# A minibinder for a plant short-chain dehydrogenase/reductase

The binder covers a mostly helical surface on a short-chain dehydrogenase/reductase from Pentapetalae, where tyrosines and small nonpolar residues lie among charged side chains and a short loop. These binding outcomes rest on predicted structures and computed assessments of their interfaces, not on measurements.

Target sequence: MKKRSPIPFAKASDRCKGRVGAYAVVTGANKGIGFEICRQLANCGIRVVLTSRDEKRGLEAVETLRRETGVSEQTLVFHQLDVTDPASITSLAQFVKAQFGKLDILINNAGVSGVIIDIDAIRAGKEKVDFNWEENIPENDYDIAKECLNINYYGPKRMCEALIPLLQLSDSPRIINVSSFMGQLKTKDWSKVMAAYVVSKAGLNGYTRILAKKHPEIRVNSVCPGVVRTDMTFNIGDFSVEEGASCPVRLALLPYQETPSGCFFNRKQLSEF

Starting binder: MSEEEEENKRLFKKAVERFARIIFLMDDGDNDEAKEEIKELLEEIKDDPEVLRFIFEMAEEIDEDLLEELKEIR

This is the structural model for those sequences.
Amino acid sequence: MKKRSPIPFAKASDRCKGRVGAYAVVTGANKGIGFEICRQLANCGIRVVLTSRDEKRGLEAVETLRRETGVSEQTLVFHQLDVTDPASITSLAQFVKAQFGKLDILINNAGVSGVIIDIDAIRAGKEKVDFNWEENIPENDYDIAKECLNINYYGPKRMCEALIPLLQLSDSPRIINVSSFMGQLKTKDWSKVMAAYVVSKAGLNGYTRILAKKHPEIRVNSVCPGVVRTDMTFNIGDFSVEEGASCPVRLALLPYQETPSGCFFNRKQLSEF
Amino acid sequence: MSEEEEENKRLFKKAVERFARIIFLMDDGDNDEAKEEIKELLEEIKDDPEVLRFIFEMAEEIDEDLLEELKEIR
Repeated sequence: MKKRSPIPFAKASDRCKGRVGAYAVVTGANKGIGFEICRQLANCGIRVVLTSRDEKRGLEAVETLRRETGVSEQTLVFHQLDVTDPASITSLAQFVKAQFGKLDILINNAGVSGVIIDIDAIRAGKEKVDFNWEENIPENDYDIAKECLNINYYGPKRMCEALIPLLQLSDSPRIINVSSFMGQLKTKDWSKVMAAYVVSKAGLNGYTRILAKKHPEIRVNSVCPGVVRTDMTFNIGDFSVEEGASCPVRLALLPYQETPSGCFFNRKQLSEF
Repeated sequence: MSEEEEENKRLFKKAVERFARIIFLMDDGDNDEAKEEIKELLEEIKDDPEVLRFIFEMAEEIDEDLLEELKEIR
């Protein structure tokens, strides 16, 4: 076992059992939850393609993870990927086909909040008991909202369409869509401020159900990792990146016969869509 | 940016905001209010086939009941 075994959620040997040598693609993986997903998978002997839009940051992320985990250069590799760019997705799919001949695990983690937030106002208000989040979040700009839909909903859809032919060659294929506790935000102000995010994650959850029915041989699920302390949440949240990453990683590592399909998980608990 | 492009961007943004509210209202069980919001959404976007297509495609993905309400009211 690697010296850096950070997450205790089931016995370590049971968690990794049967997954050694599987091939995984993780989107949005140069930082945050995606970075930690790559670490946890690589520590289980899974061959991981860490992808991100920014090549420099992605290469730095792979170098960091290789150093920290001690895995071989073959176990953890980088490939550039912009989920909003069909040509970028085609290039990634060709790479996976050429290098692996199949795909076992697709984790659609790339995502954005769809809002522009005044960080200084949020940090100042965080120290006050009566801070009103809704009044301190600027309204969405059109370009930010459009990008949110494109990344959070259309991105995973394009990725699935491009990679399902390779997933169908696996004897244990799965897709994990990193989604949101979206229905837990019940105020009218949140639906307006976070509108693009709401629509994008509702769409992604619906797509998960449809795709699972269309491809019964592939285990397709969505998961909310909880409110995780990342750049996206401005380091606000109940959970570490390790705790957040453990949620999609659990679904990636479950034995095929024990893995549900067409489900939404609030962290590790089966939940309603 | 032309004034037309700015108005089209505002229309898209407003449509997304109203659609998010419709999703919330239906999830919360406020079906009568959701129907009124659907009527207003469809009237607002009736002449924009790209936004119409987006809304109907999203509804089909999200919820069959939502899609059927859109079809019935249109």

The binder has 74 residues and meets the target through its helices 1 and 3. All mutations are in the binder, and every residue numbered above 100 belongs to the target. Each mutant is made from, and compared with, the best design so far, called the template.

## The ends of the helix 1 face

Q: What does D28N, in helix 1, do to predicted binding?

A: It is expected to make little difference. Neither aspartate nor asparagine holds a steady contact with the target, so removing the charge costs nothing evident. The template stays.

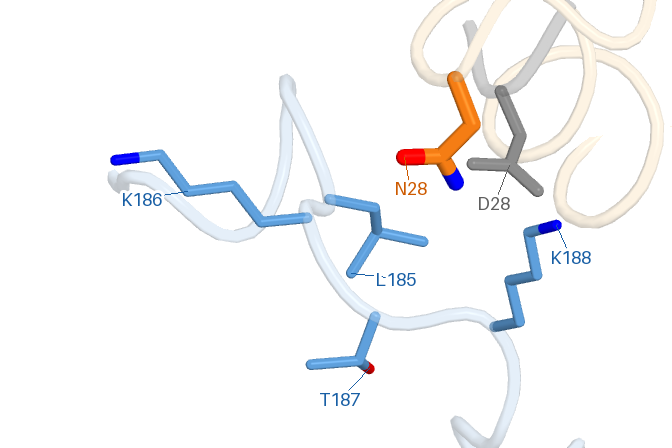
D28N near target L185, K186, T187 and K188, with the old side chain gray, the new one orange and target residues blue. These views use one predicted model apiece and draw its polar contacts as dashes; a bond that most other predictions lack is treated as absent in the text.

Q: How does F12L, earlier in the same helix, fare?

A: This mutation is expected to hurt badly and is dropped. F12 lies against target Y142, K146 and L149, whereas the leucine mutant has no reliably predicted placement. Leucine is also nonpolar, so the ring's size and flat shape probably matter.

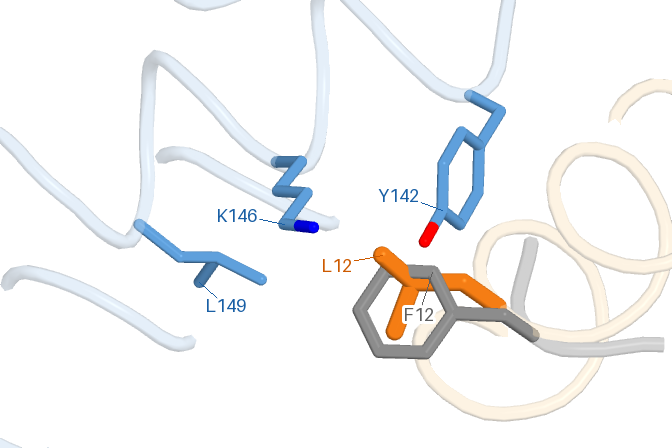
F12L beside target Y142, K146 and L149.

## Helix 3 and the adjoining helix 1 face

Q: What follows from A20S in helix 1, with F54L and E61F in helix 3?

A: Together they are expected to hurt, so the template stands. Position 20 trades target A195 and V198 for W190. Position 54 leaves L149 and forms a backbone hydrogen bond with Y154. F61 touches G206 and I210 but gives up glutamate's contacts with Y153, K157 and Y207.

Elsewhere, binder E50 gains a salt bridge to K146, while M58 loses Y153. The binder seems to shift, and no single mutation can be blamed.

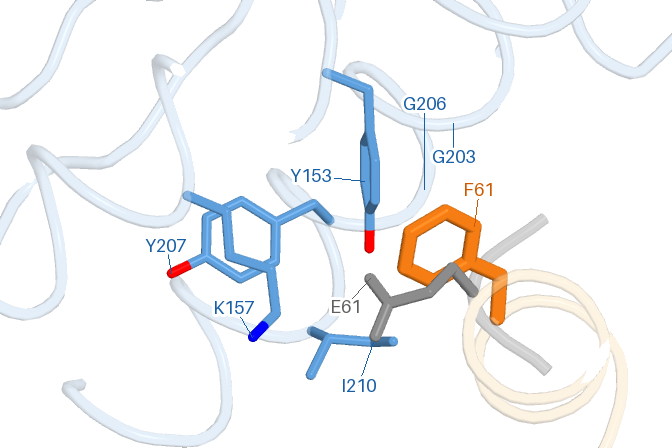
E61F among target Y153, K157, G203, G206, Y207 and I210.

Q: What happens with F12Y in helix 1?

A: Predicted binding is hurt severely, and the mutant is set aside. The model can no longer place the binder with confidence. Tyrosine adds only a hydroxyl, which may be crowded or poorly satisfied where F12 meets Y142, K146 and L149. With the leucine result, this suggests a close fit to phenylalanine.

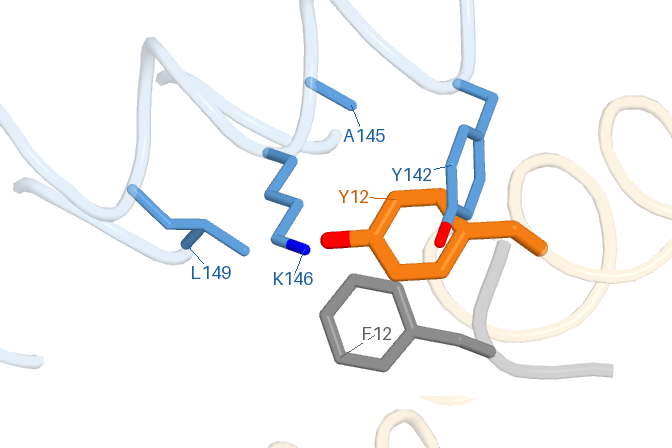
F12Y beside target Y142, A145, K146 and L149.

Q: How does E61T, in helix 3, compare?

A: It is expected to help greatly and becomes the template. Threonine loses the salt bridge to target K157, keeps the hydrogen bond to Y153 and the contact with Y207, and now also nestles against G203, G206 and I210. Glycines leave a helix surface exposed, and a short, branched side chain plausibly lets the binder settle closer.

In helix 1, F24 also reaches M182, and D28 forms a salt bridge with K186.

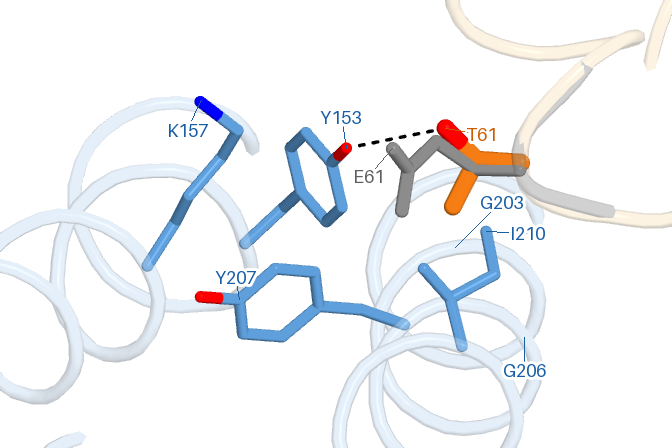
E61T among target Y153, K157, G203, G206, Y207 and I210.

Q: What comes of K13E and D28S in helix 1, with E60W in helix 3?

A: The combination is expected to hurt a great deal and is discarded. K13 pairs with target E139 and hydrogen-bonds to the N140 backbone, while E13 loses both interactions and sets one negative charge near another. S28 loses the K186 salt bridge.

W60 gains contact with Y207 and I210, and binder E57 engages Y153 and K157, but helix 1 contacts with M182, A195 and V198 are lost. Charge repulsion is a plausible cause, though it is not tested alone.

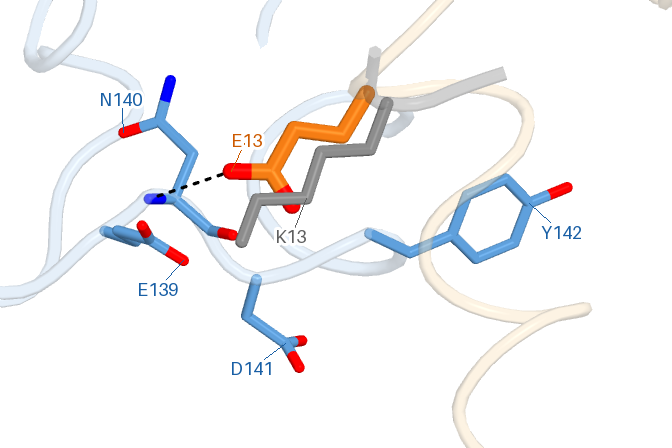
K13E beside target E139, N140, D141 and Y142.

## The edges of the interface

Q: What is the effect of K9R and F24L in helix 1, with E40I in helix 2?

A: These are expected to help, and all three enter the template. R9 keeps the contact with target Y142 and makes a salt bridge to D143 that K9 lacks in the preceding template. L24 still meets M182, K186, S191 and V198, losing only L185, and binder D28 now rests against K186.

Position 40 has no steady target contact before or after. The salt bridge or a better fit at 24 could explain the gain, but neither is isolated.

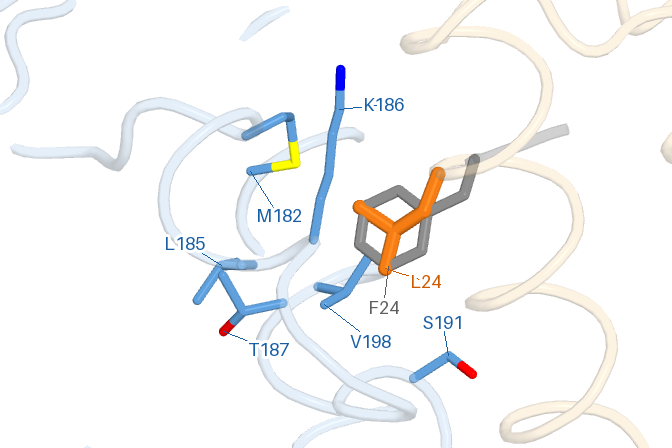
F24L among target M182, L185, K186, T187, S191 and V198.

Q: What about D28N in helix 1, combined with A34M in helix 2 and E68K in helix 4?

A: Predicted binding is about unchanged, and the template is kept. This time D28 has a salt bridge to lose: N28 only grazes target K186, and binder D27 also loses some contact with that lysine. Positions 34 and 68 make no lasting contact with the target. The D28 bridge therefore looks dispensable.

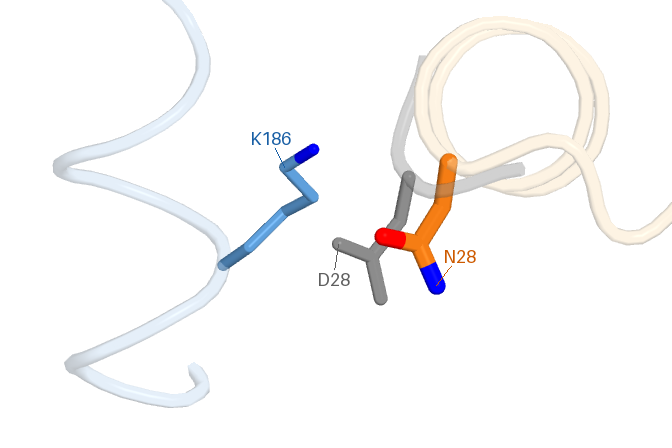
D28N beside target K186.

Q: Does R21T, in helix 1, change the prediction?

A: It is expected to be roughly neutral and is not adopted. R21 has no steady target partner and threonine merely brushes S191, so little is exchanged.

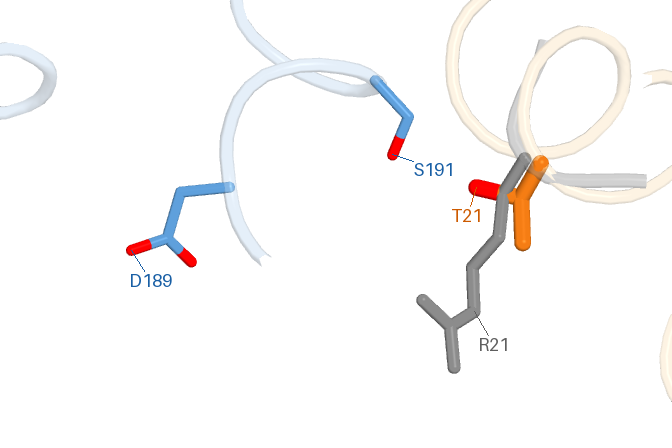
R21T near target D189 and S191.

## The central nonpolar face and its neighbors

Q: How do F19S and A20R in helix 1 fare alongside F54L in helix 3?

A: They are expected to hurt heavily and are left behind. In the template, F19 covers target V199, A20 fits against A195 and V198, and F54 touches L149. The mutant has no dependable bound arrangement. Serine removes nonpolar surface, arginine brings bulk and charge to a small site, and leucine removes a ring. Any of these could contribute.

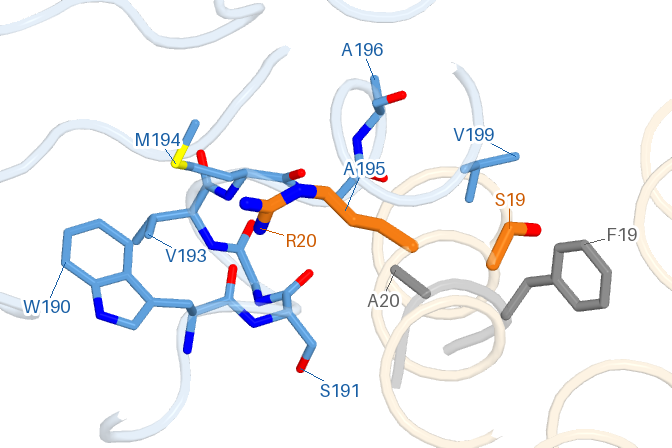
A20R and F19S, laid onto the template's pose, near target W190, S191, K192, A195, A196 and V199.

Q: What results from F12H and E17R in helix 1, with I62V in helix 3?

A: Again the set is expected to hurt sharply, and the template remains. No confident complex emerges. Histidine puts a polar ring between Y142, K146 and L149, arginine replaces a glutamate near E139 and A195, and valine shortens the side chain lying on A202 and G203. The earlier results at position 12 make F12H the leading suspect, without proving it responsible.

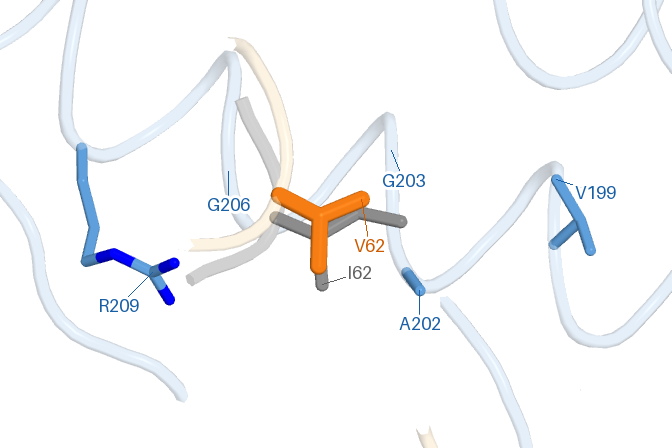
I62V near target V199, A202, G203, G206 and R209.

Q: What does D27E in helix 1 do together with F54L and M58D in helix 3?

A: This mutant is expected to hurt binding greatly and is not kept. Its position on the target is uncertain. In the template, D27 pairs with K186, F54 meets L149 and M58 leans on Y153. D27E preserves the charge, whereas M58D puts a carboxylate into a nonpolar contact, which seems costlier. F54L is never tested alone, so its share is unknown.

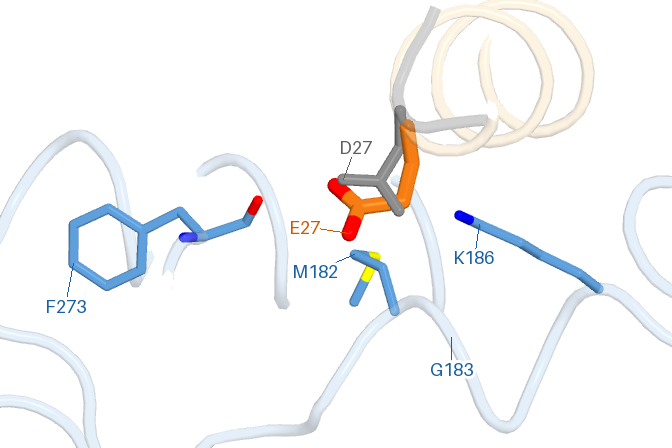
D27E, laid onto the template's pose, near target M182, G183, K186 and F273.

## The surface by Y153 and Y207

Q: How do E17N and D27Q in helix 1, with T61I in helix 3, compare?

A: Little change is expected overall, so the template holds. N17 keeps touching target A195 without placing a like charge near E139. Q27 trades the K186 salt bridge for contacts with M182 and F273, including a hydrogen bond to the F273 backbone.

I61 meets the same residues as threonine: Y153, G203, G206, Y207 and I210. Both side chains branch close to the backbone, suggesting that shape matters more than the hydroxyl, although the mutations could offset one another.

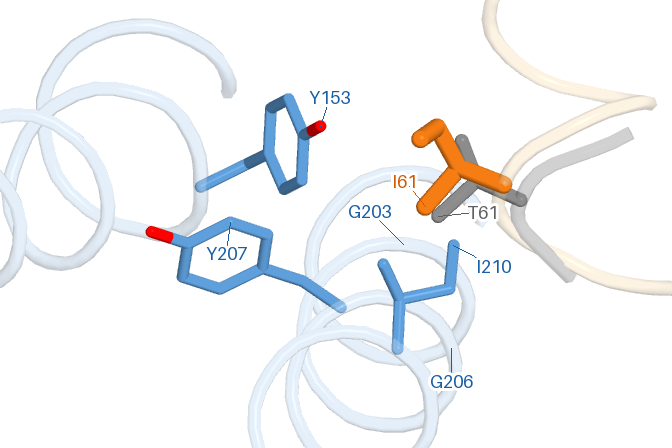
T61I among target Y153, G203, G206, Y207 and I210.

Q: What happens when T61E restores the starting residue?

A: The reversal is expected to hurt a lot and is rejected. Glutamate forms a salt bridge with target K157 and a hydrogen bond with Y153, yet loses G203, G206 and Y207. Those polar interactions apparently cannot repay the loss of close packing.

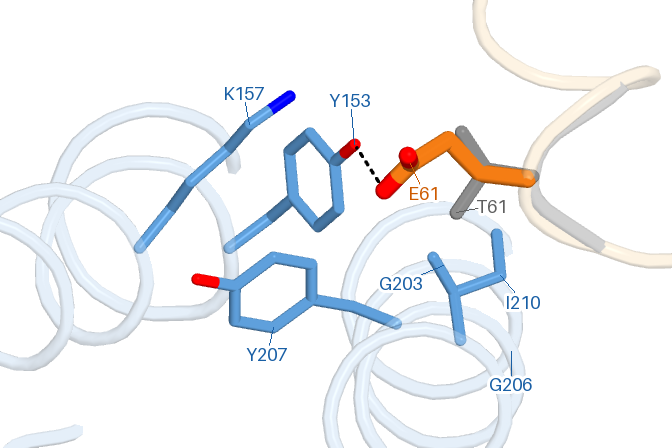
T61E among target Y153, K157, G203, G206, Y207 and I210.

## The whole interface

The best design carries K9R, F24L, E40I and E61T. Its interface is confidently modelled, and it is predicted to bind far better than the start.

Final binder: MSEEEEENRRLFKKAVERFARIILLMDDGDNDEAKEEIKILLEEIKDDPEVLRFIFEMAETIDEDLLEELKEIR

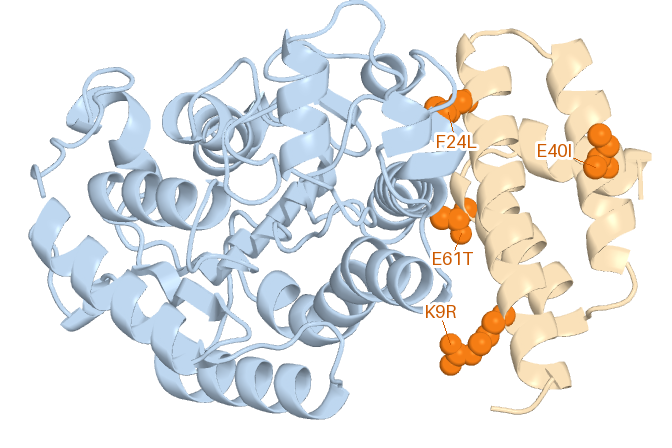
The final complex, with the target pale blue, the binder pale orange and side chains that differ from the start as orange spheres.

The predictions most clearly favor phenylalanine at binder position 12, against target Y142, K146 and L149, and a compact, branched residue at 61, against Y153, G203, G206, Y207 and I210. Threonine is best supported there, and isoleucine appears tolerated.

Less directly, they favor a nonpolar core of F19, a small A20, L24, F54, M58 and I62, with positive residues at 9 and 13 facing target D143 and E139. Positions 21, 27 and 28 look more forgiving.

They disfavor leucine or tyrosine at 12 and glutamate at 61. Combined mutants also caution against a negative charge at 13 and polar or charged replacements in the nonpolar core.